Q: What surface of the target does this binder cover? The target is a bacteriocin immunity protein from Companilactobacillus, and the binder is a nanobody.

Target: MNKLETENNIKKSQELIKALEDLLIKRDDYKTNSGLQDITDVLEQVNKTVAKNKYPERLISKLVSYIYSMGPANKIFFPKDQESLINDLGVIGQKAGNAGLYYASFDTKADFFKGL

Starting nanobody: QVQLQESGGGLVQAGGSLRLSCAASGGTSSIRTMGWFRQAPGKEREFVAASLVNFNVTYYADSVRGRFTISRDNAKNTVYLEMNSLKPEDTAVYYCAALKRYSMYGDTEEKYDFWGQGTQVTVSS

Predicted starting complex, target first:
């Protein structure tokens, strides 16, 4: 992956992350669902660090894996607009290929922060 | 156009094991989710398991969790369902399904774009 493509992936990721965070915070169940709050905490941290990360697409792959694992674990169902943003992040994360494949299970957001 | 072909069904005694396979062909680079559904006689088709193609994320129905394992061979564009500790209640036609989006747990059959023809699994007591 070339330098310009990586810079575009970073910029697009930050846009998608910001949009998703904004939608999640506005949910009626946001203040009562700790899983949603954990997801927005992870989104915020990734947004701050993705541009400085040596392998940005791998970080996005980790983020997407976290969301898809933690959503069902916390009985979170994403409406079409939120699901679309998560899927668009998935398209960026899949560009990491096998190097972006994350095998650890996520029980807490602390598990995500390990290895940042 | 995406085509799915299941194999590996058959007759097995209760407590036994079977491994189902689903080979995907035609436009497979667009597939983001592959999964398994089943339909017993007189019942609605129900979700069994799903795997996200580019992520190590799997989902299972509660009725099969701990007994069934979904896995993928990316080189072969093939998804597997390893079924252990089979019960007569697992008797059904098993369908492979695929989706051009990454699916969330609880997605129903209406969201899946492509379907195989099904393979019969019969578990005798």
């Amino acid at each position: 992956m070339n330098k310009l493509e990586t810079e575009n992936n970073i910029k697009k990721s930050q846009e998608l992350i910001k949009a998703l965070e904004d939608l999640l915070i506005k949910r009626d169940d946001y203040k009562t669902n700790s899983g949603l709050q954990d997801i927005t905490d992870v989104l915020e941290q990734v947004n701050k660090t993705v541009a400085k990360n040596k392998y940005p697409e791998r970080l996005i792959s980790k983020l997407v894996s976290y969301i898809y694992s933690m959503g069902p674990a916390n009985k979170i169902f994403f409406p079409k607009d939120q699901e679309s943003l998560i899927n668009d992040l998935g398209v960026i994360g899949q560009k990491a290929g096998n190097a972006g494949l994350y095998y650890a299970s996520f029980d807490t957001k602390a598990d995500f922060f390990k290895g940042l | 156009q995406v085509q799915l072909q299941e194999s590996g069904g058959g007759l097995v005694q209760a407590g036994g094991s079977l491994r189902l396979s689903c080979a995907a062909s035609g436009g497979t680079s667009s597939i983001r989710t592959m999964g398994w559904f089943r339909q017993a006689p007189g019942k609605e088709r129900e979700f069994v398991a799903a795997s996200l193609v580019n992520f190590n994320v799997t989902y299972y129905a509660d009725s099969v969790r701990g007994r069934f394992t979904i896995s993928r061979d990316n080189a072969k564009n093939t998804v597997y369902l390893e079924m252990n500790s089979l019960k007569p209640e697992d008797t059904a036609v098993y369908y492979c399904a695929a989706l051009k989006r990454y699916s969330m747990y609880g997605d129903t059959e209406e969201k899946y774009d492509f379907w195989g023809q099904g393979t019969q699994v019969t578990v005798s007591s």

A: It covers a mostly helical face and the adjoining loops. The binder's CDR2 lies across target S61, V64, Y68 and P72, CDR3 reaches target Y68, F78 and N87, and all three CDRs meet target Q94. Numbering is sequential along each chain, with no antibody scheme. All structures and outcomes here are computed, and none has been measured.

Q: Binder Y102 rests against target Y68, N87 and G90 and hydrogen-bonds to N87 and Q94, while binder S103 grazes target Y68. Would Y102->Q with S103->T make predicted binding worse or better?

A: Far worse. The variant has no reliable placement on the target. Losing the ring is a plausible cause, though the swaps come together. The starting design remains the incumbent, the best so far.

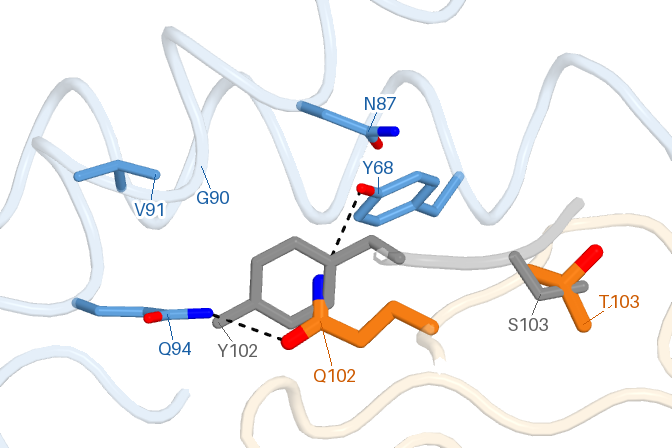
Binder Y102->Q and S103->T near target Y68, N87 and Q94, with old side chains gray, new ones orange and target residues blue. Here and below, any dashes link polar atoms that lie close in one sampled model; the text goes by what most predictions agree on, which may be fewer bonds.

Q: Binder F55 sits against target S61, V64, G90 and G93. True or false: F55->W is expected to cost some binding.

A: True, a great deal. No dependable pose emerges, perhaps because the larger ring cannot fit so close to the helices.

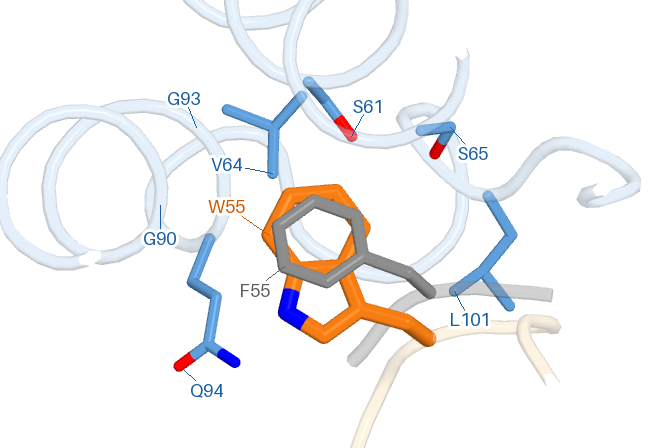
Binder F55->W near target S61, V64, G90 and G93.

Q: Up, down or flat: where does Y102->R, replacing the binder's ring against target Y68 and G90, send predicted binding?

A: Sharply down, with the pose left uncertain. Arginine offers length and hydrogen bonds, but apparently cannot stand in for an aromatic face.

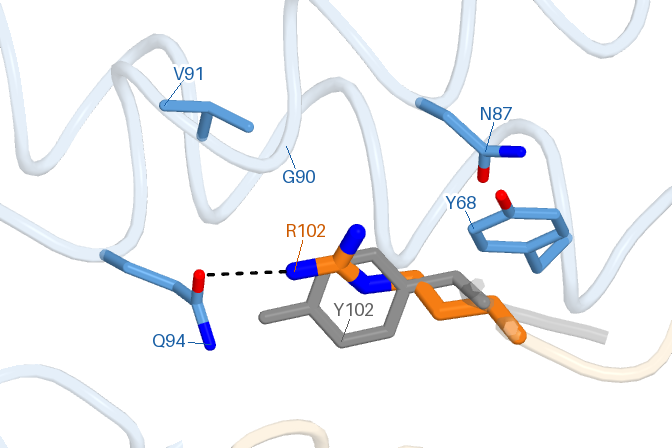
Binder Y102->R near target Y68, N87, G90 and Q94.

Q: Binder N54 leans on target Q94. Tell me what N54->W does to predicted affinity.

A: Raises it, and this variant becomes the incumbent. The tryptophan keeps target Q94 and reaches G97. Glycine leaves backbone exposed, which probably suits a broad, flat ring.

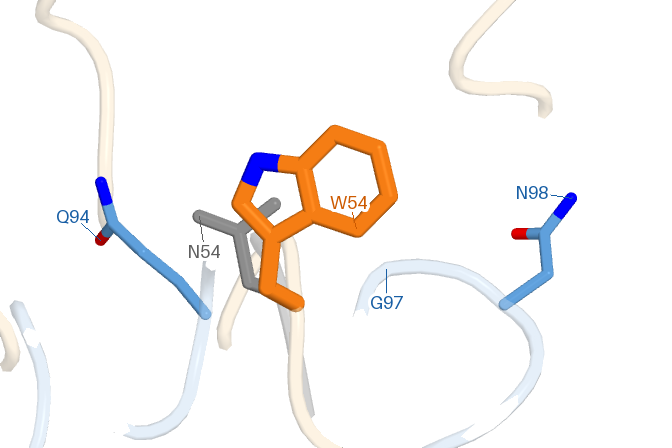
Binder N54->W near target Q94, G97 and N98.

Q: Binder L52 touches target Y68, and binder F55 now meets target Q94 as well as S61, V64, G90 and G93. Does modelled binding survive L52->F with F55->L intact?

A: No, it weakens. Binder F52 still meets target Y68, but the leucine keeps only S61 and V64. Its shorter reach may be responsible, although neither swap is isolated.

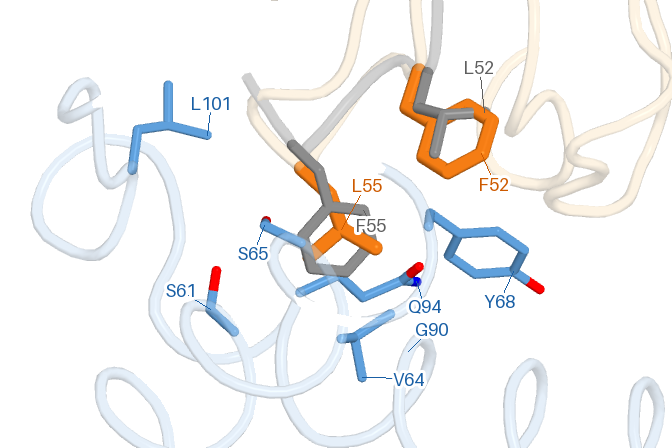
Binder L52->F and F55->L near target S61, V64 and Y68.

Q: Binder M104 contacts target I67, Y68, P72 and F78, while binder Y102 still lies on target Y68, N87 and G90. Would Y102->W with M104->N be predicted to bind worse or better?

A: Better, so both swaps join N54->W in the incumbent. Binder W102 covers target Y68, N87, G90 and Q94, with backbone hydrogen bonds to Y68 and N87. Binder N104 keeps target Y68 and F78 and bonds to the backbone of I76. The wider ring, the new polar contact or both could account for the gain.

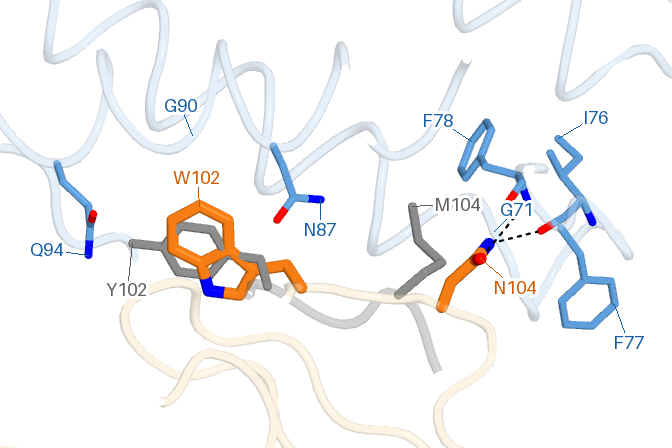
Binder Y102->W and M104->N near target I76, F78, N87 and Q94.

Q: Binder S103 now hydrogen-bonds to target E83. True or false: S103->F would sacrifice some computed binding.

A: True. The phenylalanine trades that bond for contact with target P72, and binder W102 loses its backbone bond to target N87. The added bulk may shift the loop.

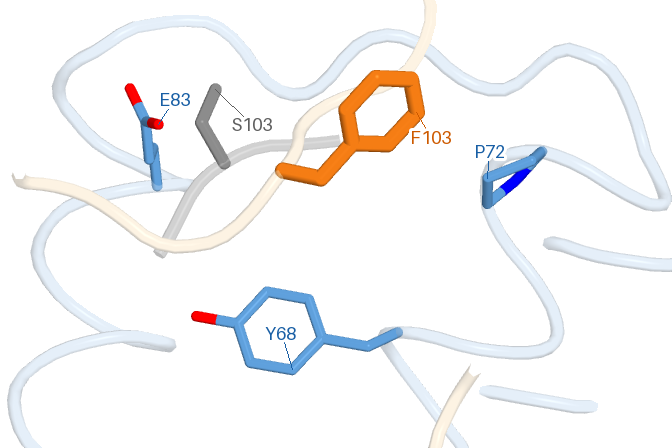
Binder S103->F near target Y68, P72 and E83.

Q: Binder R32 now only brushes target Q94, and binder Y105 rests on target F77. Is predicted binding up, down or flat with R32->K and Y105->S?

A: About flat, and the incumbent stays. The lysine finds no steady partner and the serine hardly reaches target F77, suggesting that neither old contact contributes much.

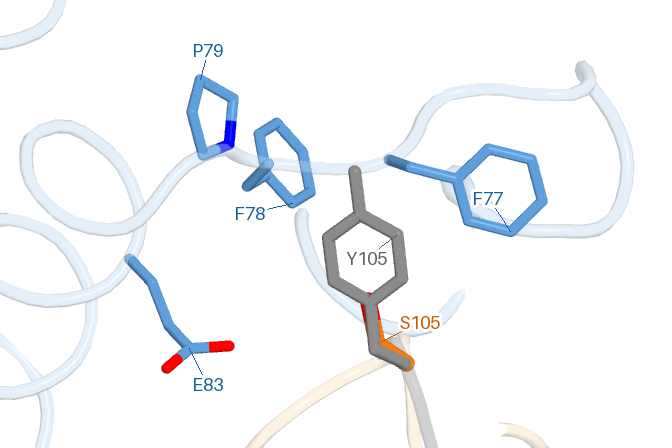
Binder Y105->S near target F77, F78 and P79.

Q: Binder Y59 hydrogen-bonds to the backbone of target Y68 and lies against P72. What does Y59->V do to expected affinity, together with R32->T at the binder's light contact with target Q94?

A: Lowers it greatly, leaving no trustworthy pose. Valine may be too short to reach target P72, but the threonine could share the blame.

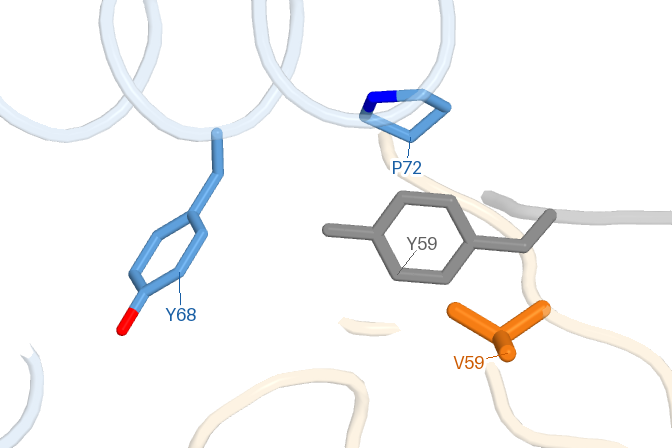
Binder Y59->V near target Y68 and P72.

Q: The incumbent's F55 touches target S61, V64, S65 and G90. Does predicted binding come through F55->S intact?

A: No, it weakens severely. Serine only skims target S65 and the target's own Y102, and binder Y59, W102 and S103 each lose hydrogen bonding. The phenyl ring seems to help seat the wider interface.

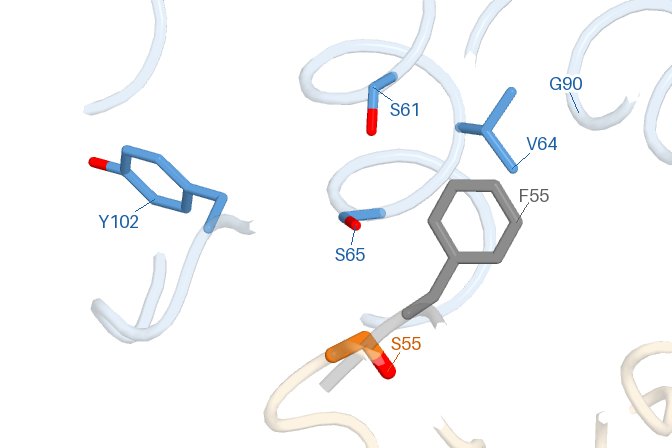
Binder F55->S near target S61, V64, S65 and Y102.

Q: Binder Y59 lies by target Y68 and P72, and binder W102 spans target Y68, N87, G90 and Q94. Would Y59->L with W102->L leave modelled binding worse or better?

A: Much worse, with no settled placement. Leucine is hydrophobic but probably lacks the flat surface needed at one or both sites.

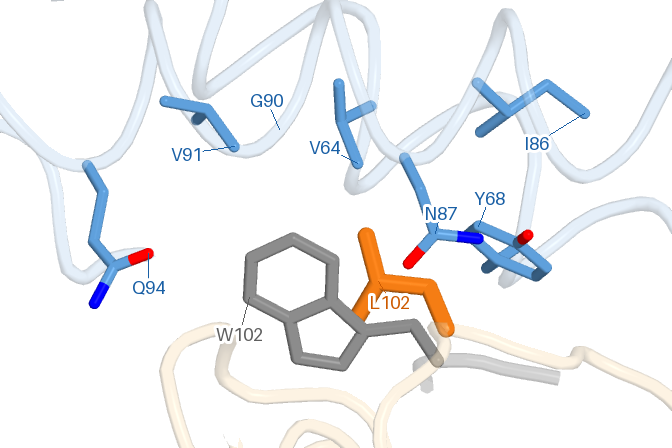
Binder W102->L near target Y68, N87, G90 and Q94.

Q: True or false: Y59->W, removing the binder hydroxyl that bonds to the backbone of target Y68, costs predicted binding.

A: False; it is roughly retained, and the incumbent stands. Tryptophan loses that bond but stays against target P72, so ring contact with the proline may matter more than the hydroxyl.

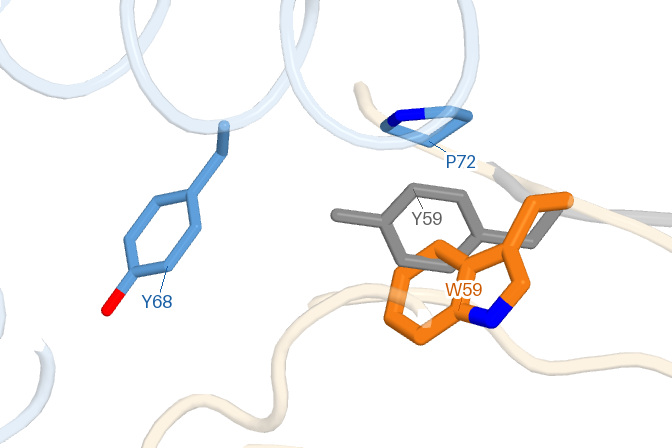
Binder Y59->W near target Y68 and P72.

Q: Take R32->K alone, where the binder grazes target Q94. Is computed binding up, down or flat?

A: Essentially flat, so the swap is not kept. Lysine again makes no lasting contact, consistent with a peripheral position.

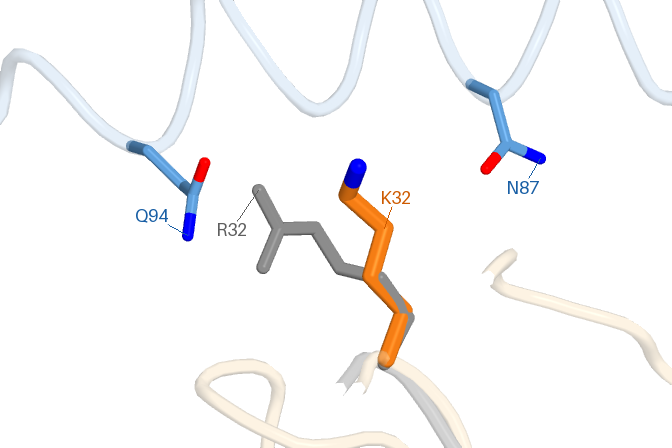
Binder R32->K near target N87 and Q94.

Q: Tell me what S103->G, removing the binder side chain bonded to target E83, does to predicted affinity.

A: Leaves it about unchanged, and the incumbent keeps serine. Glycine scarcely meets target Y68 and E83, while binder N104 bonds to target E83 in place of I76. That rearrangement may compensate.

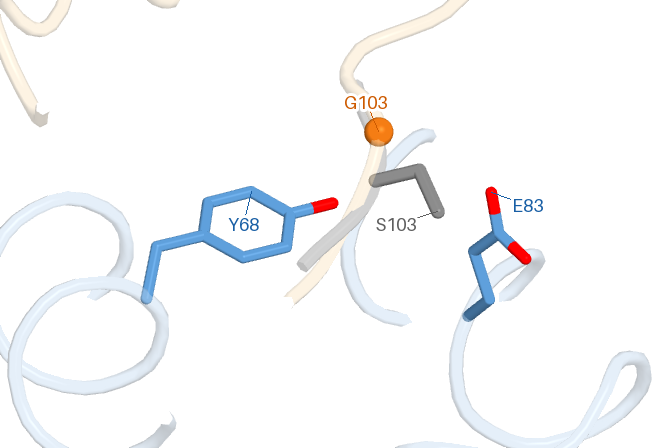
Binder S103->G near target Y68 and E83.

Q: Binder R101 forms a salt bridge with target E83, and binder L52 contacts target Y68. Is binding expected to survive L52->F with R101->F intact?

A: No, it falls steeply. Binder F52 stays on target Y68, and binder F101 lies against target E83 and N87. Replacing the acid's charged partner with a nonpolar ring is a likely cause, though L52->F may contribute.

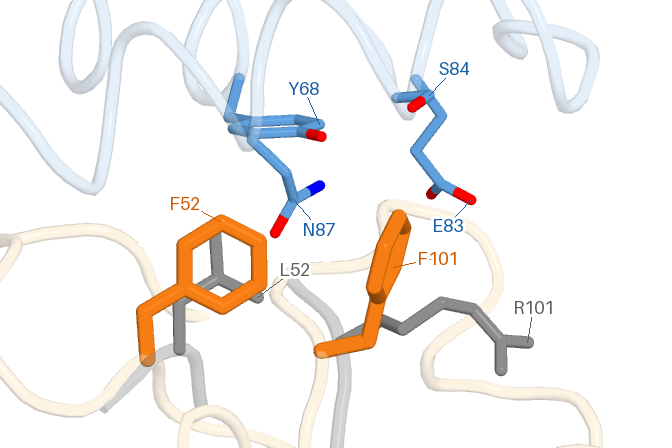
Binder L52->F and R101->F near target Y68, E83 and N87.

Q: Suppose L52->F, by target Y68, comes with F55->I, where the binder meets target S61, V64, S65 and G90. Is predicted binding worse or better?

A: Worse. Binder F52 holds target Y68, and the isoleucine keeps V64, S65 and G90 but loses S61. A branched chain may fill this site less well than a ring, although the swaps' effects cannot be separated.

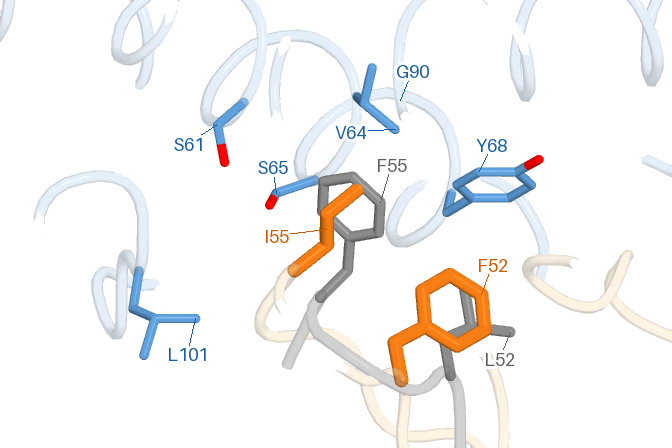
Binder L52->F and F55->I near target S61, V64, Y68 and G90.

Q: True or false: W102->Q, replacing the binder's ring across target Y68, N87, G90 and Q94, gives up some modelled binding.

A: True, and the loss is large. No credible pose remains, which suggests that a polar amide cannot replace the aromatic packing.

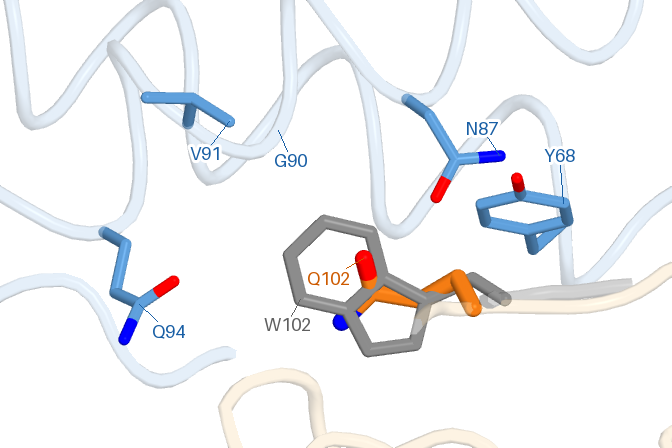
Binder W102->Q near target Y68, N87, G90 and Q94.

Q: Binder K111 lightly touches target E83. With K111->E alongside that same W102->Q swap, is predicted binding up, down or flat against the incumbent?

A: Far down, again without a reliable pose. W102->Q does that alone, so the effect of reversing the charge is unclear.

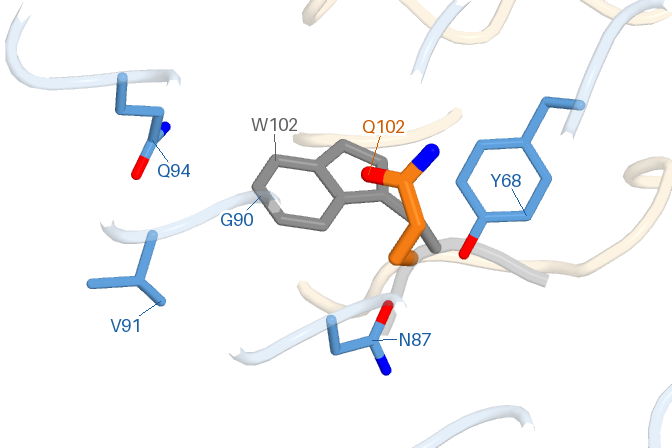
Binder W102->Q near target Y68, N87, V91 and Q94.

Q: Which design comes out best overall?

A: The incumbent carrying N54->W, Y102->W and M104->N. It is predicted to bind far better than the start, with a confidently modelled interface.

Final nanobody: QVQLQESGGGLVQAGGSLRLSCAASGGTSSIRTMGWFRQAPGKEREFVAASLVWFNVTYYADSVRGRFTISRDNAKNTVYLEMNSLKPEDTAVYYCAALKRWSNYGDTEEKYDFWGQGTQVTVSS

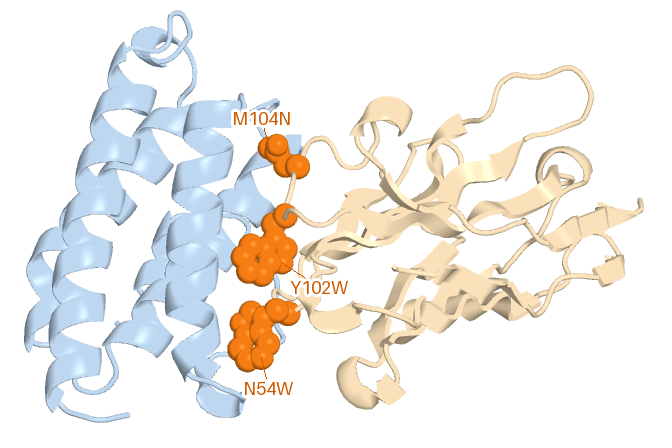
The whole final complex, with the target pale blue, the binder pale orange and the side chains from N54->W, Y102->W and M104->N as orange spheres.

Q: So what does this target want from a binder?

A: The predictions favor aromatic rings against its helices, especially near exposed glycines. On the binder, that means tryptophan at 54 over target Q94 and G97, phenylalanine at 55 by target V64 and G90, and a large aromatic at 102 between target Y68 and Q94. The best design pairs its W102 with N104, which bonds to target backbone. Binder position 59 accepts tyrosine or tryptophan against target P72. Keeping the binder's L52 and its R101 bridge to target E83 also looks preferable, though that evidence comes only from paired swaps.

The binder tolerates lysine at 32, glycine at 103 and serine at 105. The predictions argue against a bulky ring at 103, a larger or smaller replacement for phenylalanine at 55, and giving up the aromatic ring at 102.